Q: What chemical problem does this site on TusA, a sulfurtransferase from Burkholderiales, pose for an antibody Fv?

A: It is a largely polar surface of strands, loops and helix, with acidic and basic side chains close together and scattered hydrophobic patches. A binder has to compensate for the water it displaces from those groups. Every structure and binding effect described here is computed, and none is measured.

Q: The target sequence is: MEFQKEVDASGLNCPLPILRAKKALAEMQSGEVLHIIATDPGSARDFSAFAKQTGNELIESREEGKTFHFLMRRR

The starting design is: VH: QVQLVQSGAEVKKPGASVKVSCKAFGYTFTEFMIHWVRQAPGQGLEWVGYIVPSSGRTNYAQKFQGRVTMTRDTSISTAYMELSRLRSDDTAVYYCARKSGEEPGWAIWGQGTMVTVSS VL: DIQMTQSPSSVSASVGDRVTIACRASESIDDDLNWYQQRPGKAPQLLIYAADTLASGVPSRFSGSGSGTDFTLTINSLQPEDFATYYCQQSFKSTKTFGGGTKLEIK

Predicted starting complex, target first:
């Protein structure tokens, strides 16, 4: 899937991956897609909650090895 | 100490392939992406692509699609970049690089591997 | 891909001078711009990330500014060790791109 911006949040622990994603989404236009890469173990739960709380759509949540990949659409 | 150590110089003929290695020391190899960057003699830096070591997921610059393959072996903390169908303008120093930790820039670079393609 | 255009391609200056190097992106990259220094025969070294934040250990004579499409690197009071080539690089998209470089020569 195509995305417009990528945030590498690897090596960061909660809450930093969410904060970096929030900053990125705030600067994006509605409908644009952000790819987030994270390694914090709680990331899948955190990004699911973040999407629900903010209305940004979590299009994809994938864990590959010790790395999480999220695609989020700016509302 | 965090360090990336690359394989030695290579001389290849046009049409051949080359595989450059990048061994990681001093950190958990699977926690950070590895970027590959090349620099032809007297020229600027050119991003080739990245690999996510935990999964093997790759992303390549459009220019290299179909000719580059990035792989890794997590058991020896080593990333690889293979470039096929070499031509003379692939002559360059090839670097691997990693993010600085919390900082988004790349502060950690391998020493570079010179690849020379000549007939 | 986002094109990054640096100017000038080379500059000659004296020790103690102020030097300004420009970088322009073909579309907005917010503040997702890094600057690297490369001395002859060496790997690049990170100077500045997020457009204006000095990397660890970088002297305060280096500074960066800009956002969107127009960015600058400034070296105040040029030192002999600053003889190098400087590259900007965008990290906004998943595909990364470098500027063409600016070679700084000391008179």
């Amino acid at each position: 899937m195509e995305f417009q911006k990528e945030v590498d949040a690897s090596g960061l622990n909660c809450p930093l991956p969410i904060l970096r994603a929030k900053k990125a989404l705030a600067e994006m236009q509605s409908g644009e897609v952000l790819h987030i890469i994270a390694t914090d173990p709680g990331s899948a739960r955190d990004f699911s909650a973040f999407a629900k709380q903010t209305g940004n759509e979590l299009i994809e949540s994938r864990e590959e090895g010790k790395t999480f990949h999220f695609l989020m659409r700016r509302r | 100490q965090v360090q990336l150590v690359q394989s030695g110089a290579e001389v290849k003929k046009p049409g051949a392939s080359v595989k450059v290695s990048c061994k990681a020391f001093g950190y958990t190899f699977t926690e950070f992406m590895i970027h590959w960057v090349r620099q032809a003699p007297g020229q600027g830096l050119e991003w080739v692509g990245y690999i996510v070591p935990s999964s093997g997921r790759t992303n390549y610059a459009q220019k290299f699609q179909g000719r580059v393959t990035m792989t890794r072996d997590t058991s020896i903390s080593t990333a690889y970049m293979e470039l096929s169908r070499l031509r003379s303008d692939d002559t360059a120093v090839y670097y691997c690089a990693r993010k600085s930790g919390e900082e988004p820039g790349w502060a950690i670079w391998g020493q570079g591997t010179m690849v020379t393609v000549s007939s | 891909d986002i094109q990054m255009t640096q100017s000038p391609s080379s500059v000659s200056a004296s020790v103690g001078d102020r030097v300004t190097i420009a970088c322009r992106a073909s579309e907005s990259i917010d503040d997702d711009l890094n600057w690297y220094q490369q001395r002859p025969g060496k790997a690049p070294q990170l100077l500045i990330y997020a457009a204006d934040t000095l990397a660890s250990g970088v002297p305060s004579r280096f500074s960066g500014s800009g956002s969107g499409t127009d960015f600058t690197l400034t070296i105040n009071s040029l030192q002999p060790e600053d003889f190098a080539t400087y590259y900007c690089q965008q990290s906004f998209k998943s595909t990364k791109t470098f500027g063409g470089g600016t070679k700084l020569e000391i008179k």

How are residues named?

A: Binder residues carry H: for the heavy chain or L: for the light, and target residues have no prefix. Numbering is sequential along each chain.

Q: What does the first trial, L:K93R in CDR-L3, do?

A: Predicted binding is essentially unchanged. The lysine only grazes Q4 and E6, whereas arginine hydrogen-bonds to the Q4 backbone, and H:F32 gains contact with S10. These additions bring no clear benefit, so the start remains the working design.

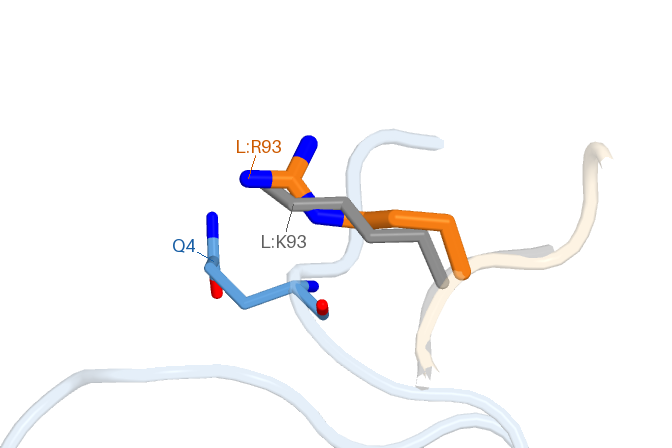
L:K93R beside target Q4, with the old side chain gray, the new one orange and the target blue. In every panel, a dashed line is a polar contact in that particular model; the text counts only contacts that most of the models share.

Q: And H:V52T, in CDR-H2?

A: Computed binding goes down. Valine rests against T67, while the threonine variant cannot be placed reliably. Swapping a methyl for a hydroxyl may spoil a nonpolar contact, but there is no dependable structure to confirm it.

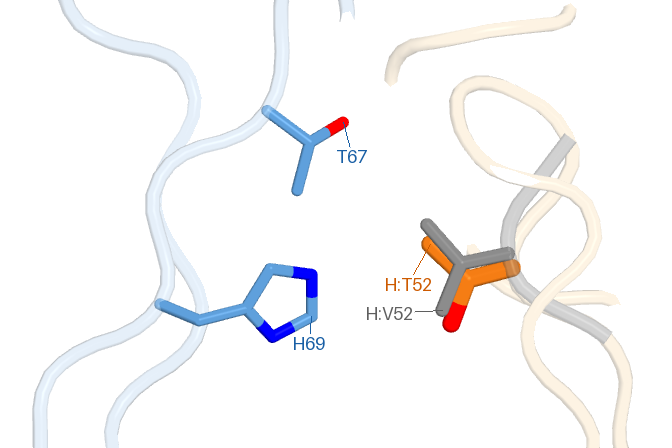
H:V52T with target T67 and H69.

Q: What about H:E102Y, in CDR-H3?

A: It is a far poorer predicted binder. The glutamate lies against L12, and its backbone hydrogen-bonds to R20. With tyrosine the binding geometry is uncertain, so either the added bulk or the lost charge could be responsible.

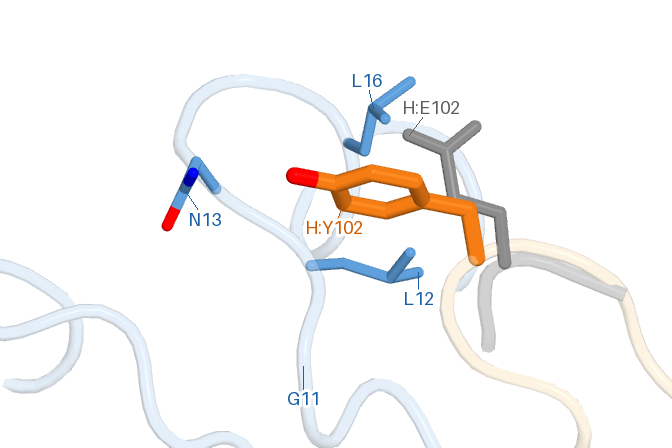
H:E102Y with target G11, L12, N13 and L16.

Q: How does H:K99R, in the same loop, fare?

A: The modelled interface improves, and the mutation enters the working design. Lysine touches D8 and hydrogen-bonds to the S10 backbone. Arginine keeps that bond and adds a salt bridge with D8, plus hydrogen bonds to the D8 backbone and the S10 side chain. The charge is the same, so the gain probably comes from the flat guanidinium group reaching several acceptors at once.

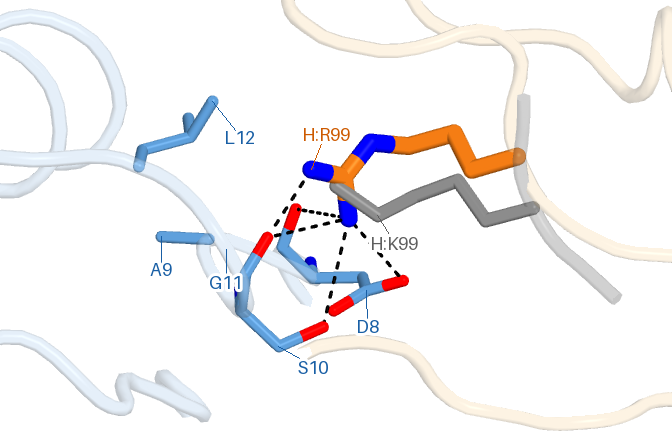
H:K99R with the target stretch from D8 to L12.

Q: What happens with L:S94R, in CDR-L3?

A: Predicted affinity is much lower. Serine sits against F3 and E6, and the arginine variant has no trustworthy placement. The nearby acid might seem to invite a positive charge, but the position may suit a small residue better.

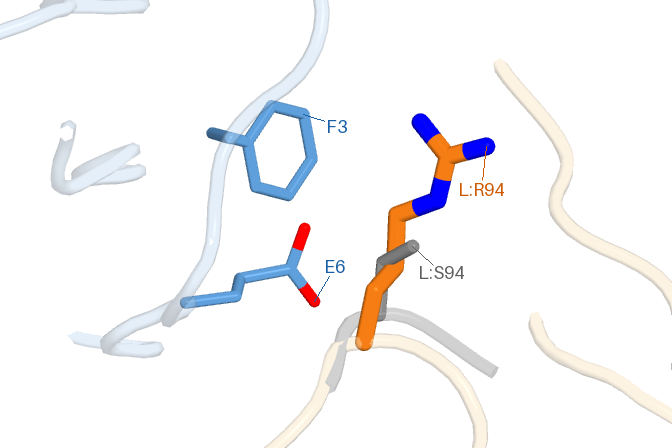
L:S94R with target F3 and E6.

Q: And L:D30S/L:F92W, spanning CDR-L1 and CDR-L3?

A: Predicted binding is greatly improved, and both mutations are carried forward. L:D30 forms a salt bridge with K5 but lies near the like charge of E27. Serine gives up the bridge and hydrogen-bonds to E27 instead.

L:F92 contacts Q4 and K5 and makes a backbone-to-backbone hydrogen bond with E6. Tryptophan keeps the K5 and E6 interactions, extends to E27 and M28, and hydrogen-bonds to the Q4 backbone. Relieved repulsion and a broader ring with an NH donor both plausibly help, though this trial cannot separate them.

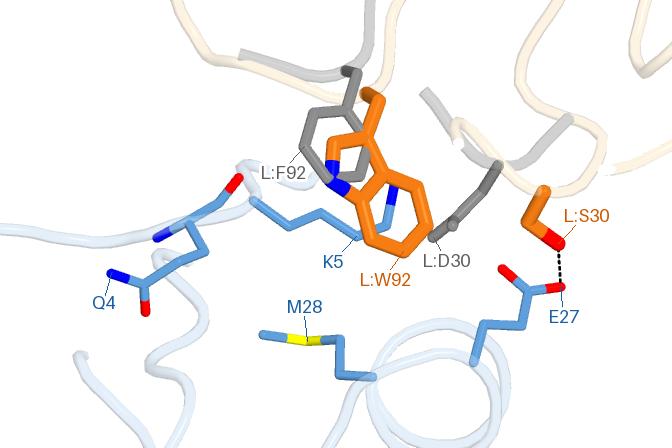
L:D30S/L:F92W with target Q4, K5, E27 and M28.

Q: What does H:S54T do in CDR-H2?

A: Computed binding stays about level. Both residues hydrogen-bond to T67, and threonine also reaches the G65 backbone. The shared hydroxyl may be all this position needs, and serine stays.

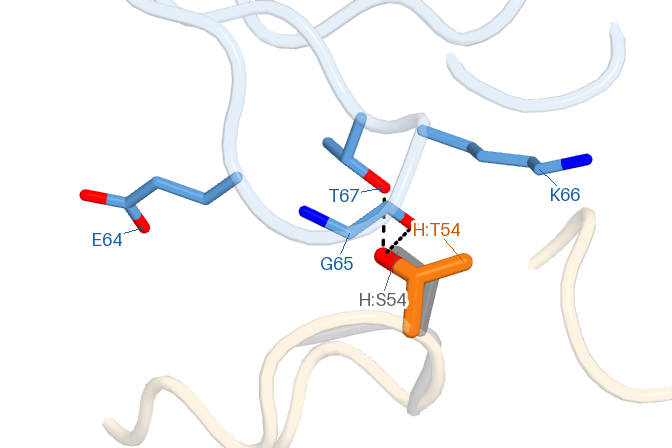
H:S54T with target E64, G65, K66 and T67.

Q: And H:Y50W, also in CDR-H2?

A: The modelled interface deteriorates. Tyrosine lies against E6 and hydrogen-bonds to it, whereas tryptophan contacts I37 instead. L:S94 picks up a hydrogen bond to E6, but that apparently does not replace what the phenol provides.

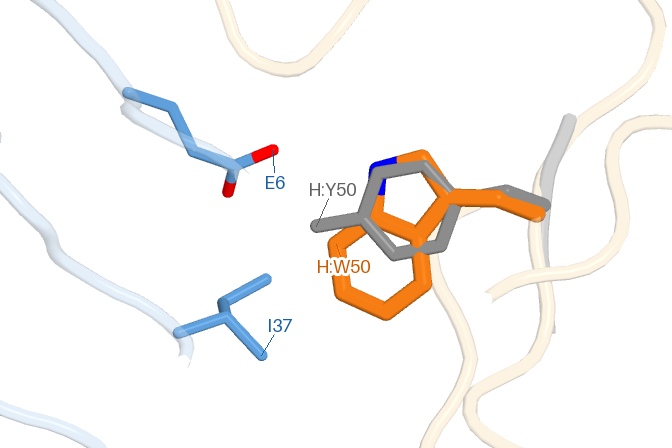
H:Y50W with target E6 and I37.

Q: What comes of H:R57H/L:S94I, in CDR-H2 and CDR-L3?

A: Computed binding goes down sharply. H:R57 forms a salt bridge with E64 and both touches and hydrogen-bonds to the target's H69. Histidine retains only the packing. Isoleucine still meets F3 and E6, but nearby L:W92 loses its backbone bond to E6, while H:V52 gains contact with I37. The lost polar bonds are a likely cause, with neither mutation singled out.

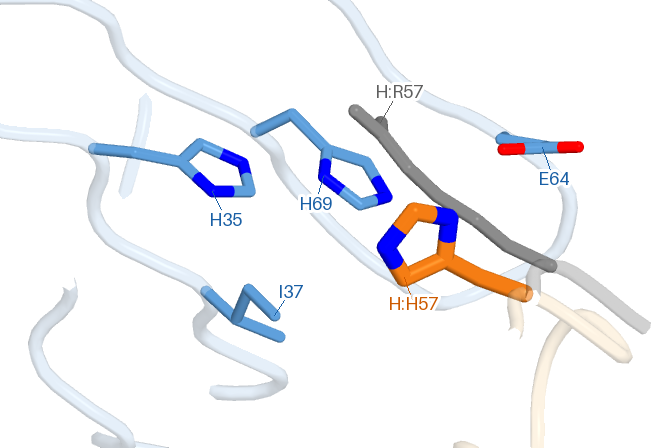
H:R57H with target H35, I37, E64 and H69.

Q: How about H:Y50L?

A: Predicted binding is greatly reduced. Leucine has no hydroxyl and scarcely reaches E6. In addition, H:R99 loses its hydrogen bond to the S10 side chain and L:W92 its backbone bond to E6. Together with the tryptophan result, this suggests that tyrosine has the length and chemistry to hold E6.

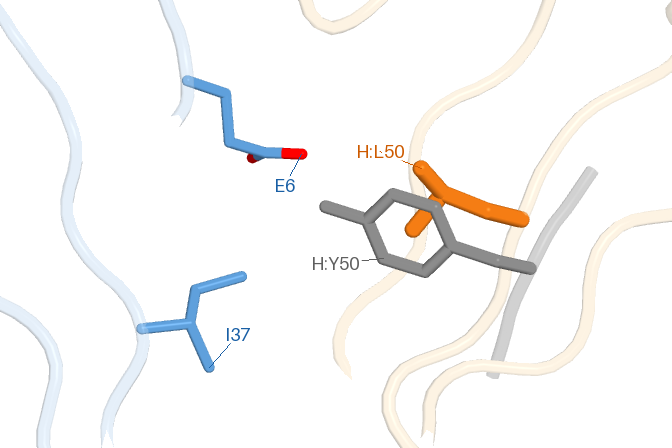
H:Y50L with target E6 and I37.

Q: What does the double reversion H:R99K/L:W92F show?

A: The variant is a much poorer predicted binder. Lysine loses the D8 salt bridge and, of the hydrogen bonds, keeps only that to the S10 backbone. Phenylalanine retains K5 and E6 but loses the Q4 bond and the reach to E27 and M28, and L:S30 no longer rests against E27. The drop looks larger than the earlier gain from arginine alone, which suggests that tryptophan contributes too.

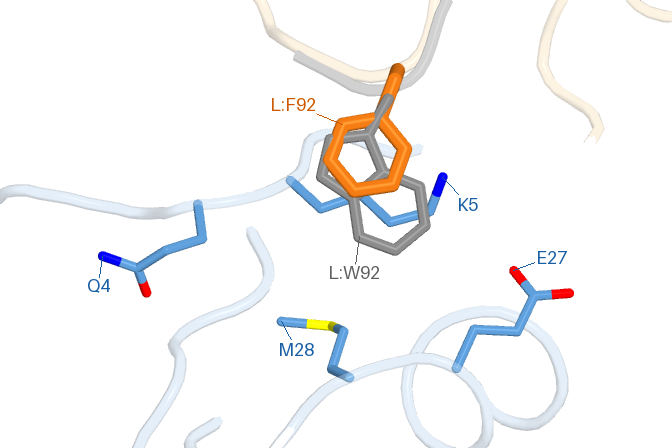
L:W92F with target Q4, K5, E27 and M28.

Q: And H:R99K/L:D31E?

A: Predicted affinity is lower. Lysine again thins the network around D8 and S10. In CDR-L1, glutamate behaves like aspartate, pairing with K23 while staying near the negative E27. The loss is consistent with removing the arginine, and the effect of L:D31E alone is unknown.

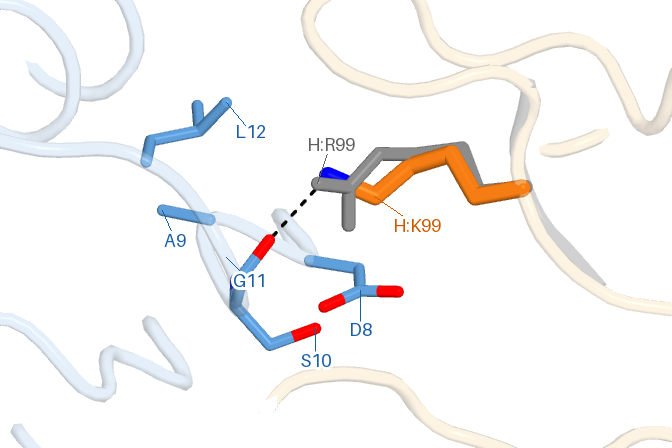
H:R99K with the target stretch from D8 to L12.

Q: How does L:W92Y/L:S94R turn out?

A: The modelled interface deteriorates badly. Like phenylalanine, tyrosine keeps K5 and the E6 backbone bond but lacks the Q4 bond and the contacts with E27 and M28. Arginine here lies against F3 and E6 without forming a salt bridge. Since L:S94R is very costly alone, the tyrosine cannot be assigned the whole loss.

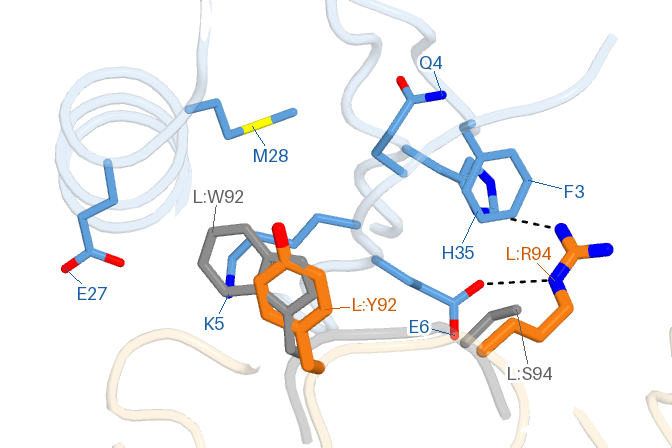
L:W92Y/L:S94R with target F3 to E6, E27, M28 and H35.

Q: What about H:E31S/H:R57S, in CDR-H1 and CDR-H2?

A: Predicted binding is reduced. H:S31 keeps the backbone bond with G11 but loses the one to S10. H:S57 offers E64 a hydrogen bond in place of a salt bridge and no longer reaches H69. Both trials that remove H:R57 lose ground, which hints that its length and charge matter, although neither isolates it.

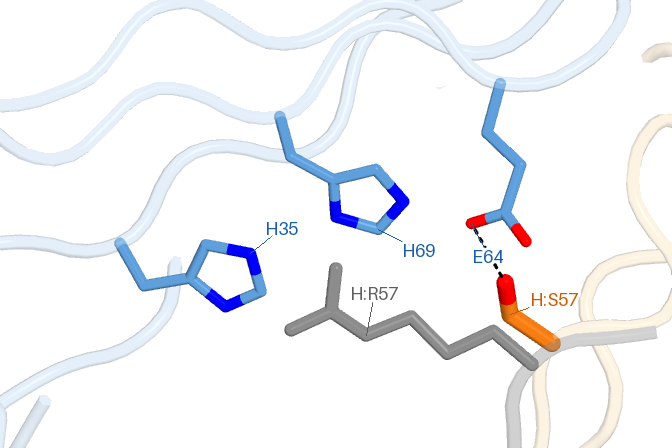
H:R57S with target H35, E64 and H69.

Q: What does H:M33L do in CDR-H1?

A: Computed binding goes up, and leucine joins the working design. Both residues sit against D8 and I37, so the contacts do not explain the gain. The less flexible leucine may simply cost less to hold in place.

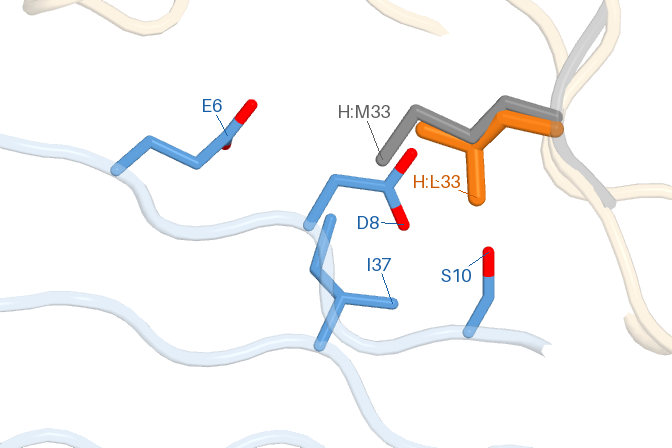
H:M33L with target E6, D8, S10 and I37.

Q: And its neighbour, H:F32L?

A: Predicted affinity is about the same. Phenylalanine touches G11, whereas leucine touches S10, apparently an even trade along this target loop. The working design keeps phenylalanine.

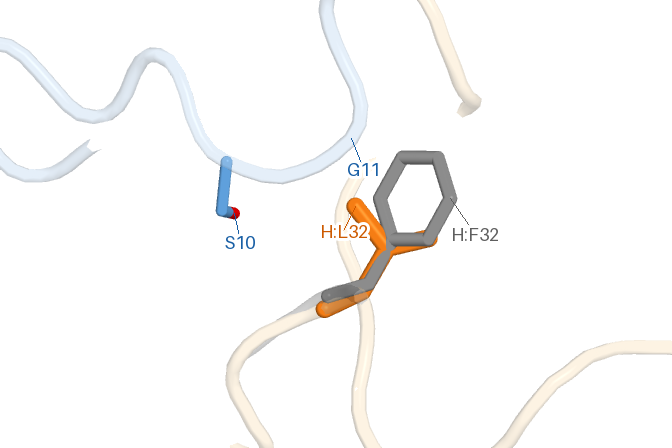
H:F32L with target S10 and G11.

Q: What is the effect of H:P104A, in CDR-H3?

A: Predicted binding is effectively unchanged. Proline only brushes R20, and alanine makes no persistent target contact, so there seems little to lose. Proline stays.

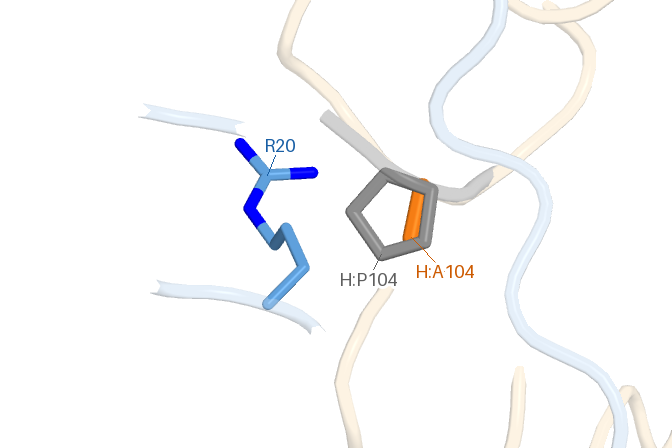
H:P104A with target R20.

Q: Which design is best overall?

A: The one carrying H:M33L/H:K99R/L:D30S/L:F92W. It is a far better predicted binder than the start, and its interface is modelled with confidence.

Its sequence is: VH: QVQLVQSGAEVKKPGASVKVSCKAFGYTFTEFLIHWVRQAPGQGLEWVGYIVPSSGRTNYAQKFQGRVTMTRDTSISTAYMELSRLRSDDTAVYYCARRSGEEPGWAIWGQGTMVTVSS VL: DIQMTQSPSSVSASVGDRVTIACRASESISDDLNWYQQRPGKAPQLLIYAADTLASGVPSRFSGSGSGTDFTLTINSLQPEDFATYYCQQSWKSTKTFGGGTKLEIK

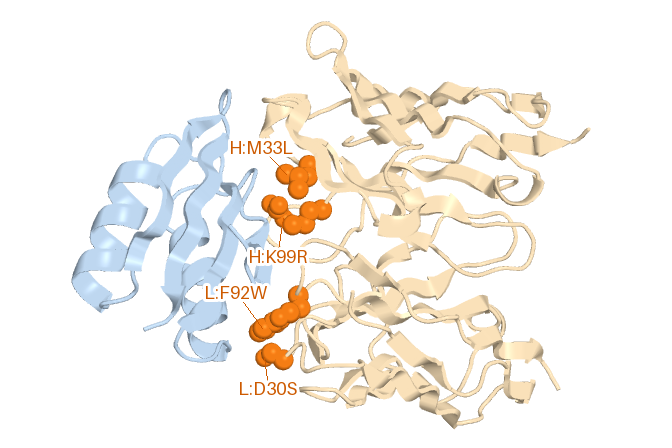
The whole final complex, with the target pale blue, the binder pale orange and side chains that differ from the start as orange spheres.

Q: What does this target want from a binder?

A: The predictions favor side chains that combine packing with well-placed polar bonds: H:R99 at D8 and S10, H:Y50 at E6, and probably H:R57 at E64 and H69. On the light chain they favor the broad ring of L:W92, spanning Q4, K5, E27 and M28, together with a small neutral donor, L:S30, beside E27. Compact nonpolar residues suit H:L33 against D8 and I37 and H:V52 against T67, and H:E102 is worth keeping beside L12 and L16.

They disfavor bulk at L:S94, tyrosine at H:E102, threonine at H:V52, and replacements of H:Y50 that give up its bond to E6. The substitutions tried at L:K93, H:S54, H:F32 and H:P104 make little predicted difference, even where they add a hydrogen bond.